Our starting design is a 67-residue minibinder aimed at the damage-inducible protein DinB from Paenibacillus.

Target sequence: MAKMKTITSMIEHQLWANAEIMRKLQLGETNDAAQLRLLRHMAIAEQVWLLRLQGKSTLDLKLWEEGDAGETLELMQANVQGYRAYMEQLTEEELERIVEYTNQQGQPFRTPVRDILLQVALHGQYHRGQFNRRIVELGGEPVVFDYIAYARL

Starting binder: QRAADFFDDDDDDGFPELVRLLRDIDDPDLVAEPFAVLQRNGGLRYPSPAEIAADLREAIEARRRRQ

This is the structural model for those sequences.
């Protein structure tokens, strides 16, 4: 189905893009506090959605907190492995499964898996734009996160 | 508070709208443009993804009209 292939490609693009961010963290190329806070947020948001897909509680997680580079790298590494494992088992039936969860404000939601995966991909790409903006403000070269660059590999 | 304005909009109502726009796209070749729009607008410090969704909707409609 085109929907399955599209969603898979969007998540695989995110894993590819996050690999470059993890490389920068490993090499100490990301020291700015605003950048680290943003990367931490992106990683926690990915973790929150993965836990929801797994039927696990997210109530102890804070979406915004100061970022430690080492802790953020470890979380991003765990997220890459978790999403890769999830996508390897993804089926057309699973895409339509309704996930029930409560947000940080205690509000209940019912959301299909397909919409969760779209949310994860869109949220990540939006914040990668902010990340590149900050790199340019700091005098660096922005990272290539373009979907078309991924698609040509 | 300016740094917060730059980074703190990720849980707003704009992402549900963006999800709705993308799940209605039948043509997989259209995925590259939504991602380009999101990345570019995030870099321009737009106040919310909801405003990005309006721009994306127009881009999608314009492309469909040309096909």
């Amino acid at each position: 189905m085109a929907k399955m292939k599209t969603i898979t490609s969007m998540i695989e693009h995110q894993l590819w893009a996050n690999a470059e961010i993890m490389r920068k963290l490993q090499l100490g190329e990301t020291n700015d506090a605003a950048q680290l806070r943003l990367l931490r947020h992106m990683a926690i948001a990915e973790q929150v959605w993965l836990l929801r897909l797994q039927g696990k509680s997210t109530l102890d997680l804070k979406l915004w907190e100061e970022g430690d580079a080492g802790e953020t790298l470890e979380l991003m590494q765990a997220n890459v492995q978790g999403y890769r494992a999830y996508m390897e088992q993804l089926t057309e039936e699973e895409l339509e499964r309704i996930v029930e969860y409560t947000n940080q404000q205690g509000q209940p939601f019912r959301t299909p898996v397909r919409d969760i995966l779209l949310q994860v991909a869109l949220h990540g790409q939006y914040h990668r734009g902010q990340f590149n903006r900050r790199i340019v403000e700091l005098g660096g070269e922005p990272v290539v996160f373009d979907y078309i660059a991924y698609a040509r590999l | 508070q300016r740094a917060a304005d730059f980074f703190d909009d990720d849980d707003d109502d704009g992402f549900p709208e963006l999800v709705r726009l993308l799940r209605d796209i039948d043509d997989p070749d259209l995925v590259a443009e939504p991602f380009a729009v999101l990345q570019r607008n995030g870099g321009l410090r737009y106040p919310s993804p909801a405003e990005i969704a309006a721009d994306l909707r127009e881009a999608i409609e314009a492309r469909r009209r040309r096909q």

The binder's first two helices lay V19, L22, L38 and F35 along the target helix bearing L118, Q119, L122, Q125 and Y126. An acidic loop ahead of them adds F6, F7 and F15, and binder R23 pairs with target D115. Nothing here has been assayed: structures and binding effects alike are a model's predictions. Each step mutates the parent sequence, the best binder so far.

P28, in the binder's second helix, only grazes target T6. If the binder carried P28L, would its predicted binding get stronger? Yes, and this variant becomes the parent sequence. L28 rests against T6, while binder Y46 gains contacts with target Y126, G129 and R133. Leucine's longer reach probably fills space that proline leaves open.

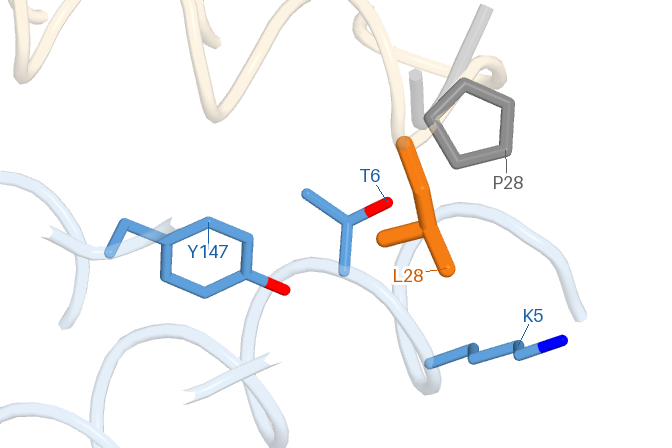
P28L is shown near target K5, T6 and Y147, with the old side chain gray, the new one orange and target residues blue. The close-ups each come from a single predicted structure, whose polar contacts are dashed; the text follows the consensus of the predictions, so the two can differ.

Binder G43 lies in a loop, brushing target R133. Do we keep or toss G43A? Toss it; predicted binding worsens. The model cannot place this variant reliably, so we can only suspect that the loop needs glycine's backbone freedom.

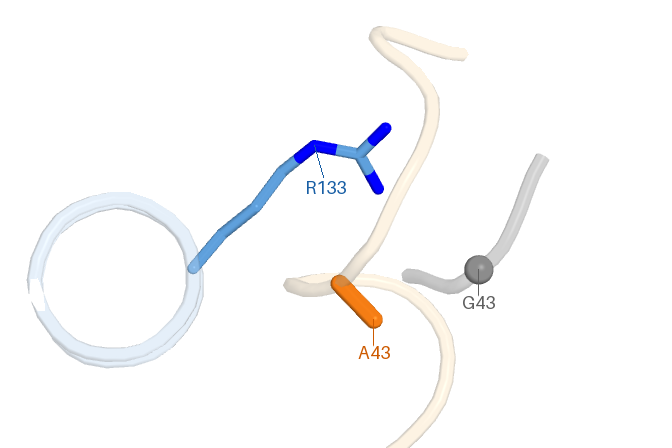
G43A is overlaid on the parent's pose beside target R133.

Binder loop residue F15 nestles among target Q119, L122, H123 and Y126. Does F15S weaken or strengthen the modelled association? It weakens it greatly. No dependable pose emerges, but a small polar serine presumably cannot cover the surface that the ring buries.

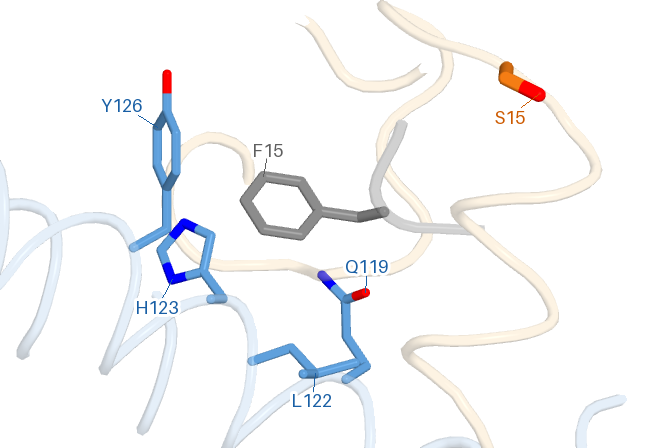
F15S is overlaid on the parent's pose among target Q119, L122, H123 and Y126.

F35, in the binder's second helix, contacts target M10, Q125 and Y147. Can you say whether F35L raises predicted binding? It does, and we carry it forward. L35 keeps those partners and adds a backbone hydrogen bond to Q125. The pose shifts: binder I25 gains a backbone hydrogen bond to target T6, although binder F7 and F15 lose some packing. The smaller side chain may let the helix settle more comfortably.

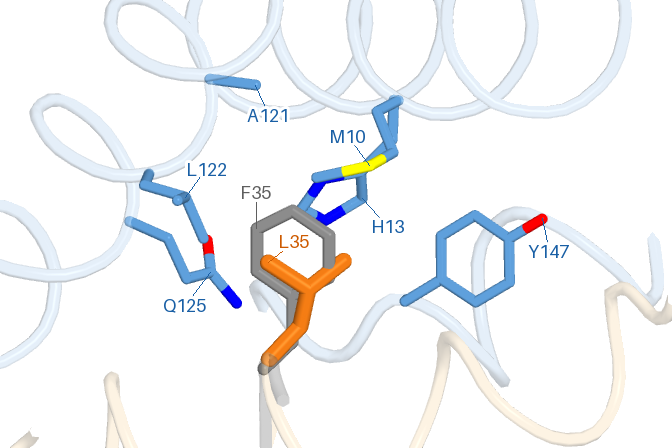
F35L is shown with target M10, H13, A121, L122, Q125 and Y147.

Binder loop residue F7 now leans on target L122. Is F7E likely to strengthen binding? No, it is predicted to weaken it. The binder moves, E7 merely skims target W64, and binder Q39 loses its hydrogen bond to target N132. A carboxylate is probably a poor substitute for nonpolar packing.

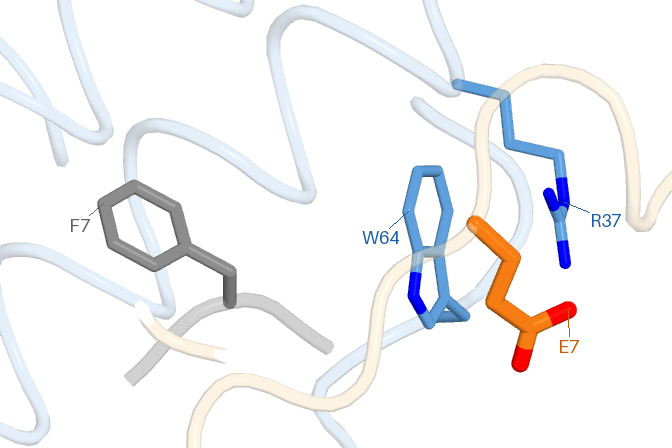
F7E appears near target R37 and W64, with the parent overlaid on the new pose.

With L35 in place, binder G43 lightly touches target Y126, Q130 and R133. Suppose we are thinking of ordering G43A: should we expect it to bind better or worse than the parent sequence? Worse; predicted binding drops. A43 meets target G129, but the pose shifts and binder I25 loses its bond to target T6. Accommodating the methyl group may cost contacts elsewhere.

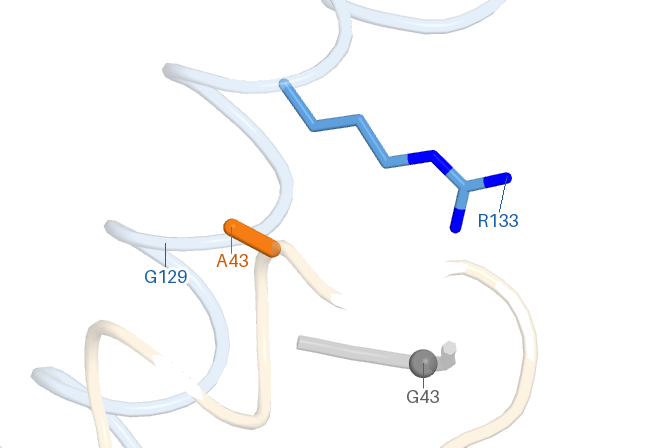
G43A appears near target G129 and R133, with the parent overlaid on the new pose.

Q39, in the binder's second helix, lies against target Q125 and F145 and hydrogen-bonds to target N132 and D146. With Q39V, would predicted binding get stronger? No, it would weaken instead. In a shifted pose, valine retains the packing but neither hydrogen bond, which suggests that this polar patch rewards glutamine's amide.

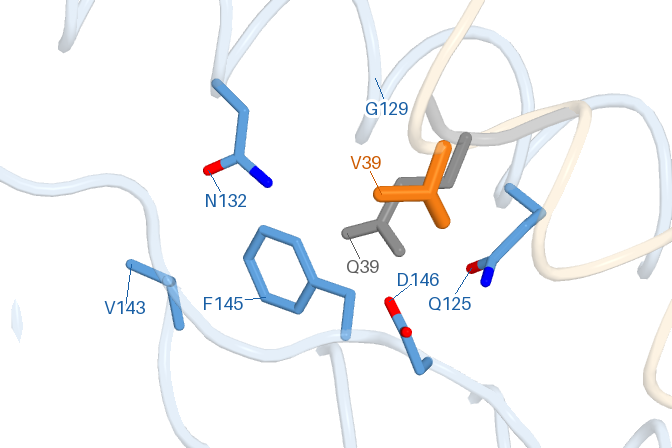
Q39V is shown with target residues including Q125, N132, F145 and D146.

Binder G43 still sits at the edge of target Y126, Q130 and R133. Is G43Q one to keep or toss? Toss; computed binding is far worse. No trustworthy placement is available, though a larger side chain could crowd or strain the loop.

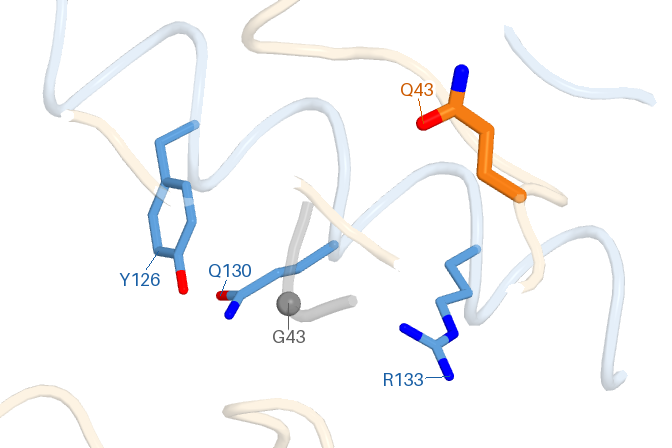
G43Q is overlaid on the parent's pose near target Y126, Q130 and R133.

D11, in the binder's acidic loop, has no lasting contact with the target. Does D11P weaken or strengthen the predicted association? It strengthens it greatly, and joins the parent sequence. P11 has no steady partner either, but binder F15 gains packing against target L122 and H123 and a backbone hydrogen bond to target Q119. Proline may restrict the loop to a shape that presents F15 well; removing a charge could also help.

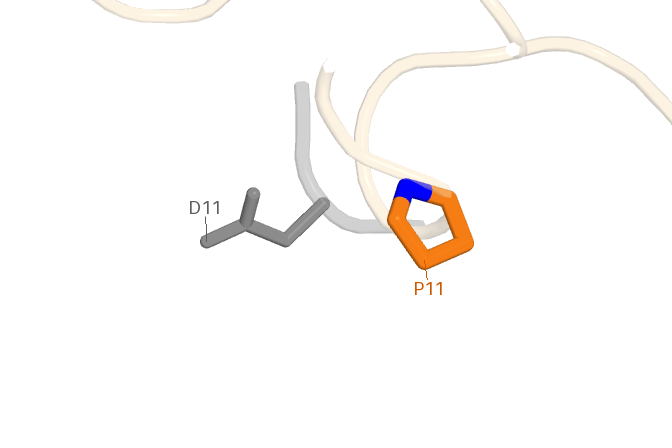
D11P is shown with the parent overlaid on the new pose and no target residue close enough to draw.

Binder loop residue R45 also lacks a steady target partner. Would you say R45E raises predicted binding? It doesn't; it lowers it sharply. E45 finds no partner, while binder F15 loses its bond to target Q119 and binder L22 leaves target L118. Local contacts don't explain this, but the charge reversal may unsettle an already acidic binder.

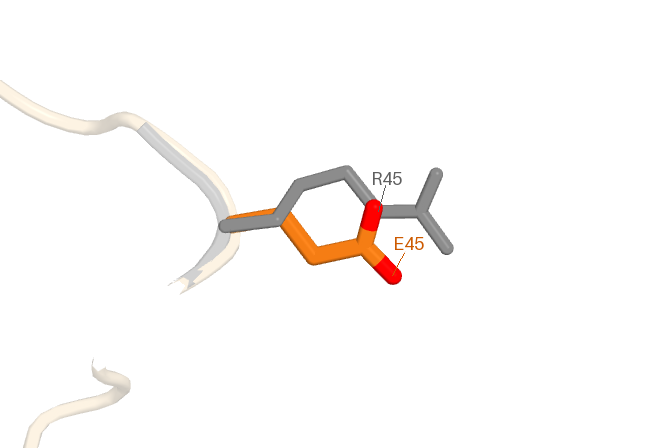
R45E is shown with no target residue near enough to draw.

With P11 in place, binder G43 still brushes target Y126, Q130 and R133. Is G43A likely to strengthen binding here? No, it is predicted to weaken it greatly. A43 makes a backbone hydrogen bond to R133, while binder L28 loses contact with target S9. Alanine has now lost in three backgrounds, consistent with a need for glycine's flexibility or small size.

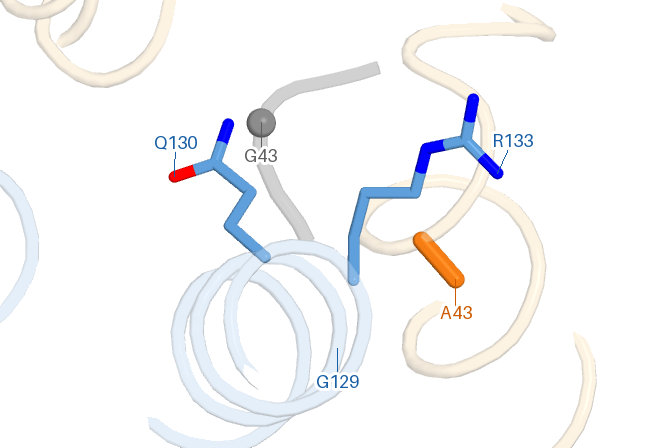
G43A appears near target G129, Q130 and R133, with the parent overlaid on the new pose.

Binder F7 now rests on target Q119. If we ordered F7E in this background, should we expect better or worse binding? Much worse, the model predicts. E7 holds no stable contact, and binder L28 loses target S9. Again, the ring seems to supply packing that glutamate cannot.

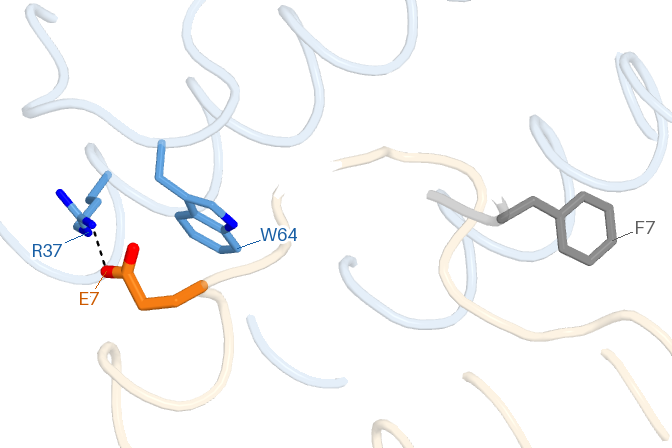
F7E is shown near target R37 and W64, with the parent superimposed on the new pose.

Binder loop residue L44 lies against target R133. If the binder carried L44R, would predicted binding get stronger? No, it would become far weaker. R44 scarcely reaches R133, and the shifted binder loses contacts with target T6, S9 and N132. Repulsion between the two arginines may contribute.

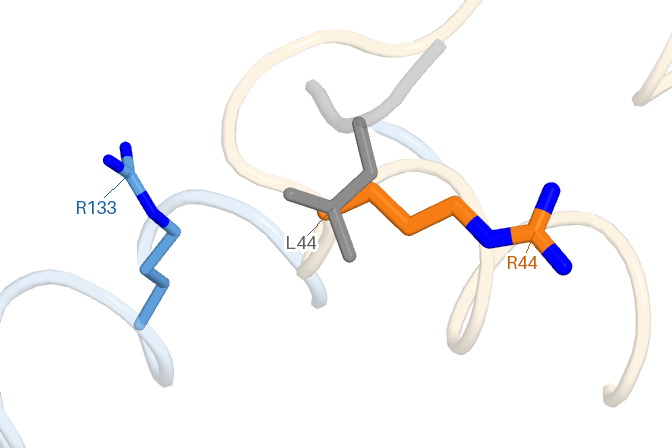
L44R is shown beside target R133.

Binder loop residue D10 initially hydrogen-bonds to target H41 and H123, but has no steady partner in the parent sequence. Keep or toss D10E? Toss; predicted binding falls steeply. E10 is likewise unengaged, yet the pose shifts and binder F15 loses its bond to target Q119. Since the charge is unchanged, the extra length perhaps disturbs the loop's shape.

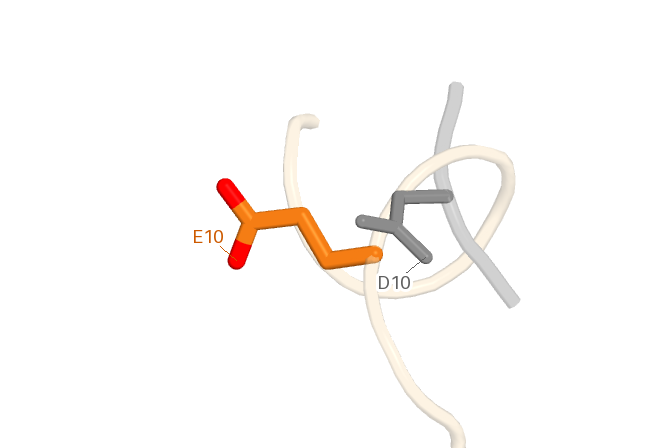
D10E is shown with no target residue within drawing range.

R23, in the binder's first helix, forms a salt bridge with target D115 and a backbone hydrogen bond with target K3, and lies against the like-charged target R114. Does R23H weaken or strengthen the modelled association? It weakens it. H23 hydrogen-bonds to R114 and D115, but that apparently fails to replace the salt bridge and the bond to K3.

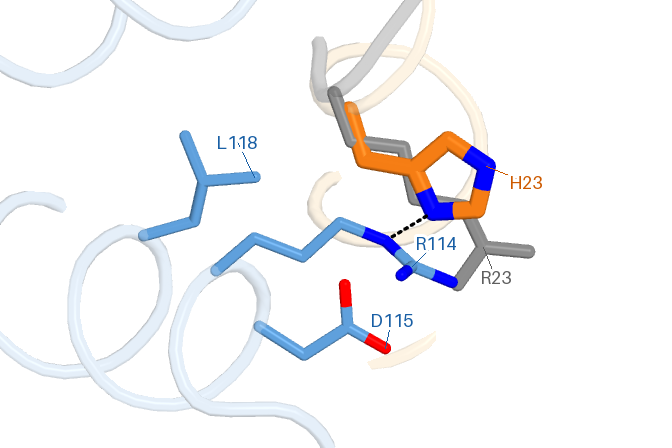
R23H is shown with target R114, D115 and L118.

Return to binder L44, resting on target R133. Can you say whether L44H raises predicted binding? It doesn't; it lowers it greatly. Histidine still lies against R133, so the contacts leave this unexplained. Both replacements are more polar than leucine, which may matter.

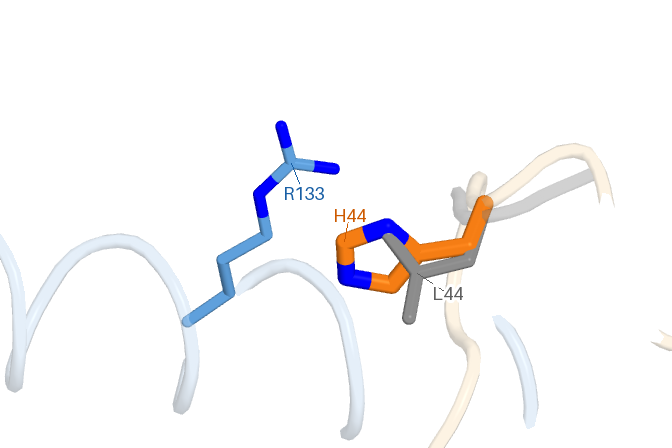
L44H is shown beside target R133.

Binder R23 still engages target K3, R114 and D115. Is R23F likely to strengthen binding? No, the model expects it to weaken. F23 presses against K3 and R114 but loses the salt bridge and backbone bond. As with histidine, relieving the like-charge contact seems not to repay those losses.

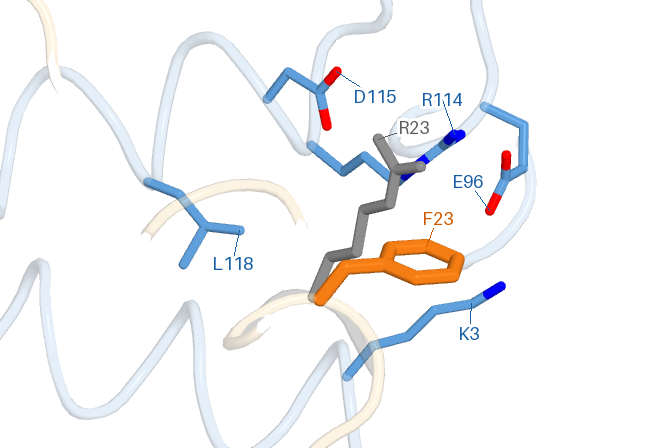
R23F is shown with target K3, E96, R114, D115 and L118.

The best design carries the mutations D11P, P28L and F35L. It is predicted to bind far better than the start, with a confidently modelled interface.

Final binder: QRAADFFDDDPDDGFPELVRLLRDIDDLDLVAEPLAVLQRNGGLRYPSPAEIAADLREAIEARRRRQ

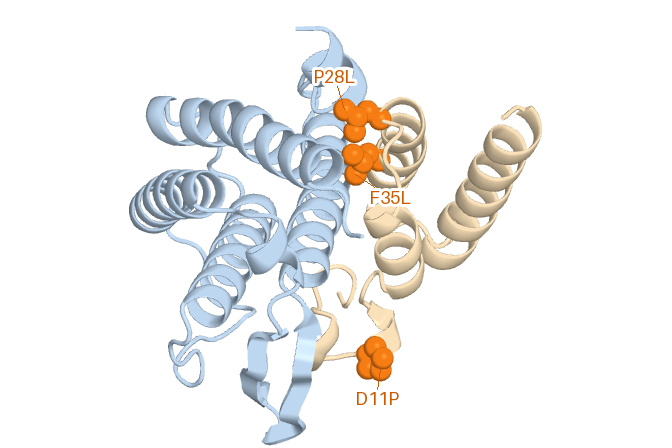
The final complex shows the target in pale blue and the binder in pale orange, with side chains that differ from the start as orange spheres.

So what does this target want? The predictions favor a nonpolar face over target L118, L122 and Y126, built from an aromatic binder F15 together with L18, V19, L22 and L38, though those four are untested. They favor leucine at binder position 28 against target T6, at 35 against target M10 and Y147, and at 44 against target R133. Around that packing, they favor binder R23's positive charge beside target D115 and binder Q39's amide beside target N132 and D146.

In the binder's loops, the predictions favor D10, P11, G43 and R45, even though these touch the target little or not at all. They argue against trading binder F7 or F15 for polar residues, adding a side chain at G43, making L44 polar, lengthening D10 or reversing the charge of R45.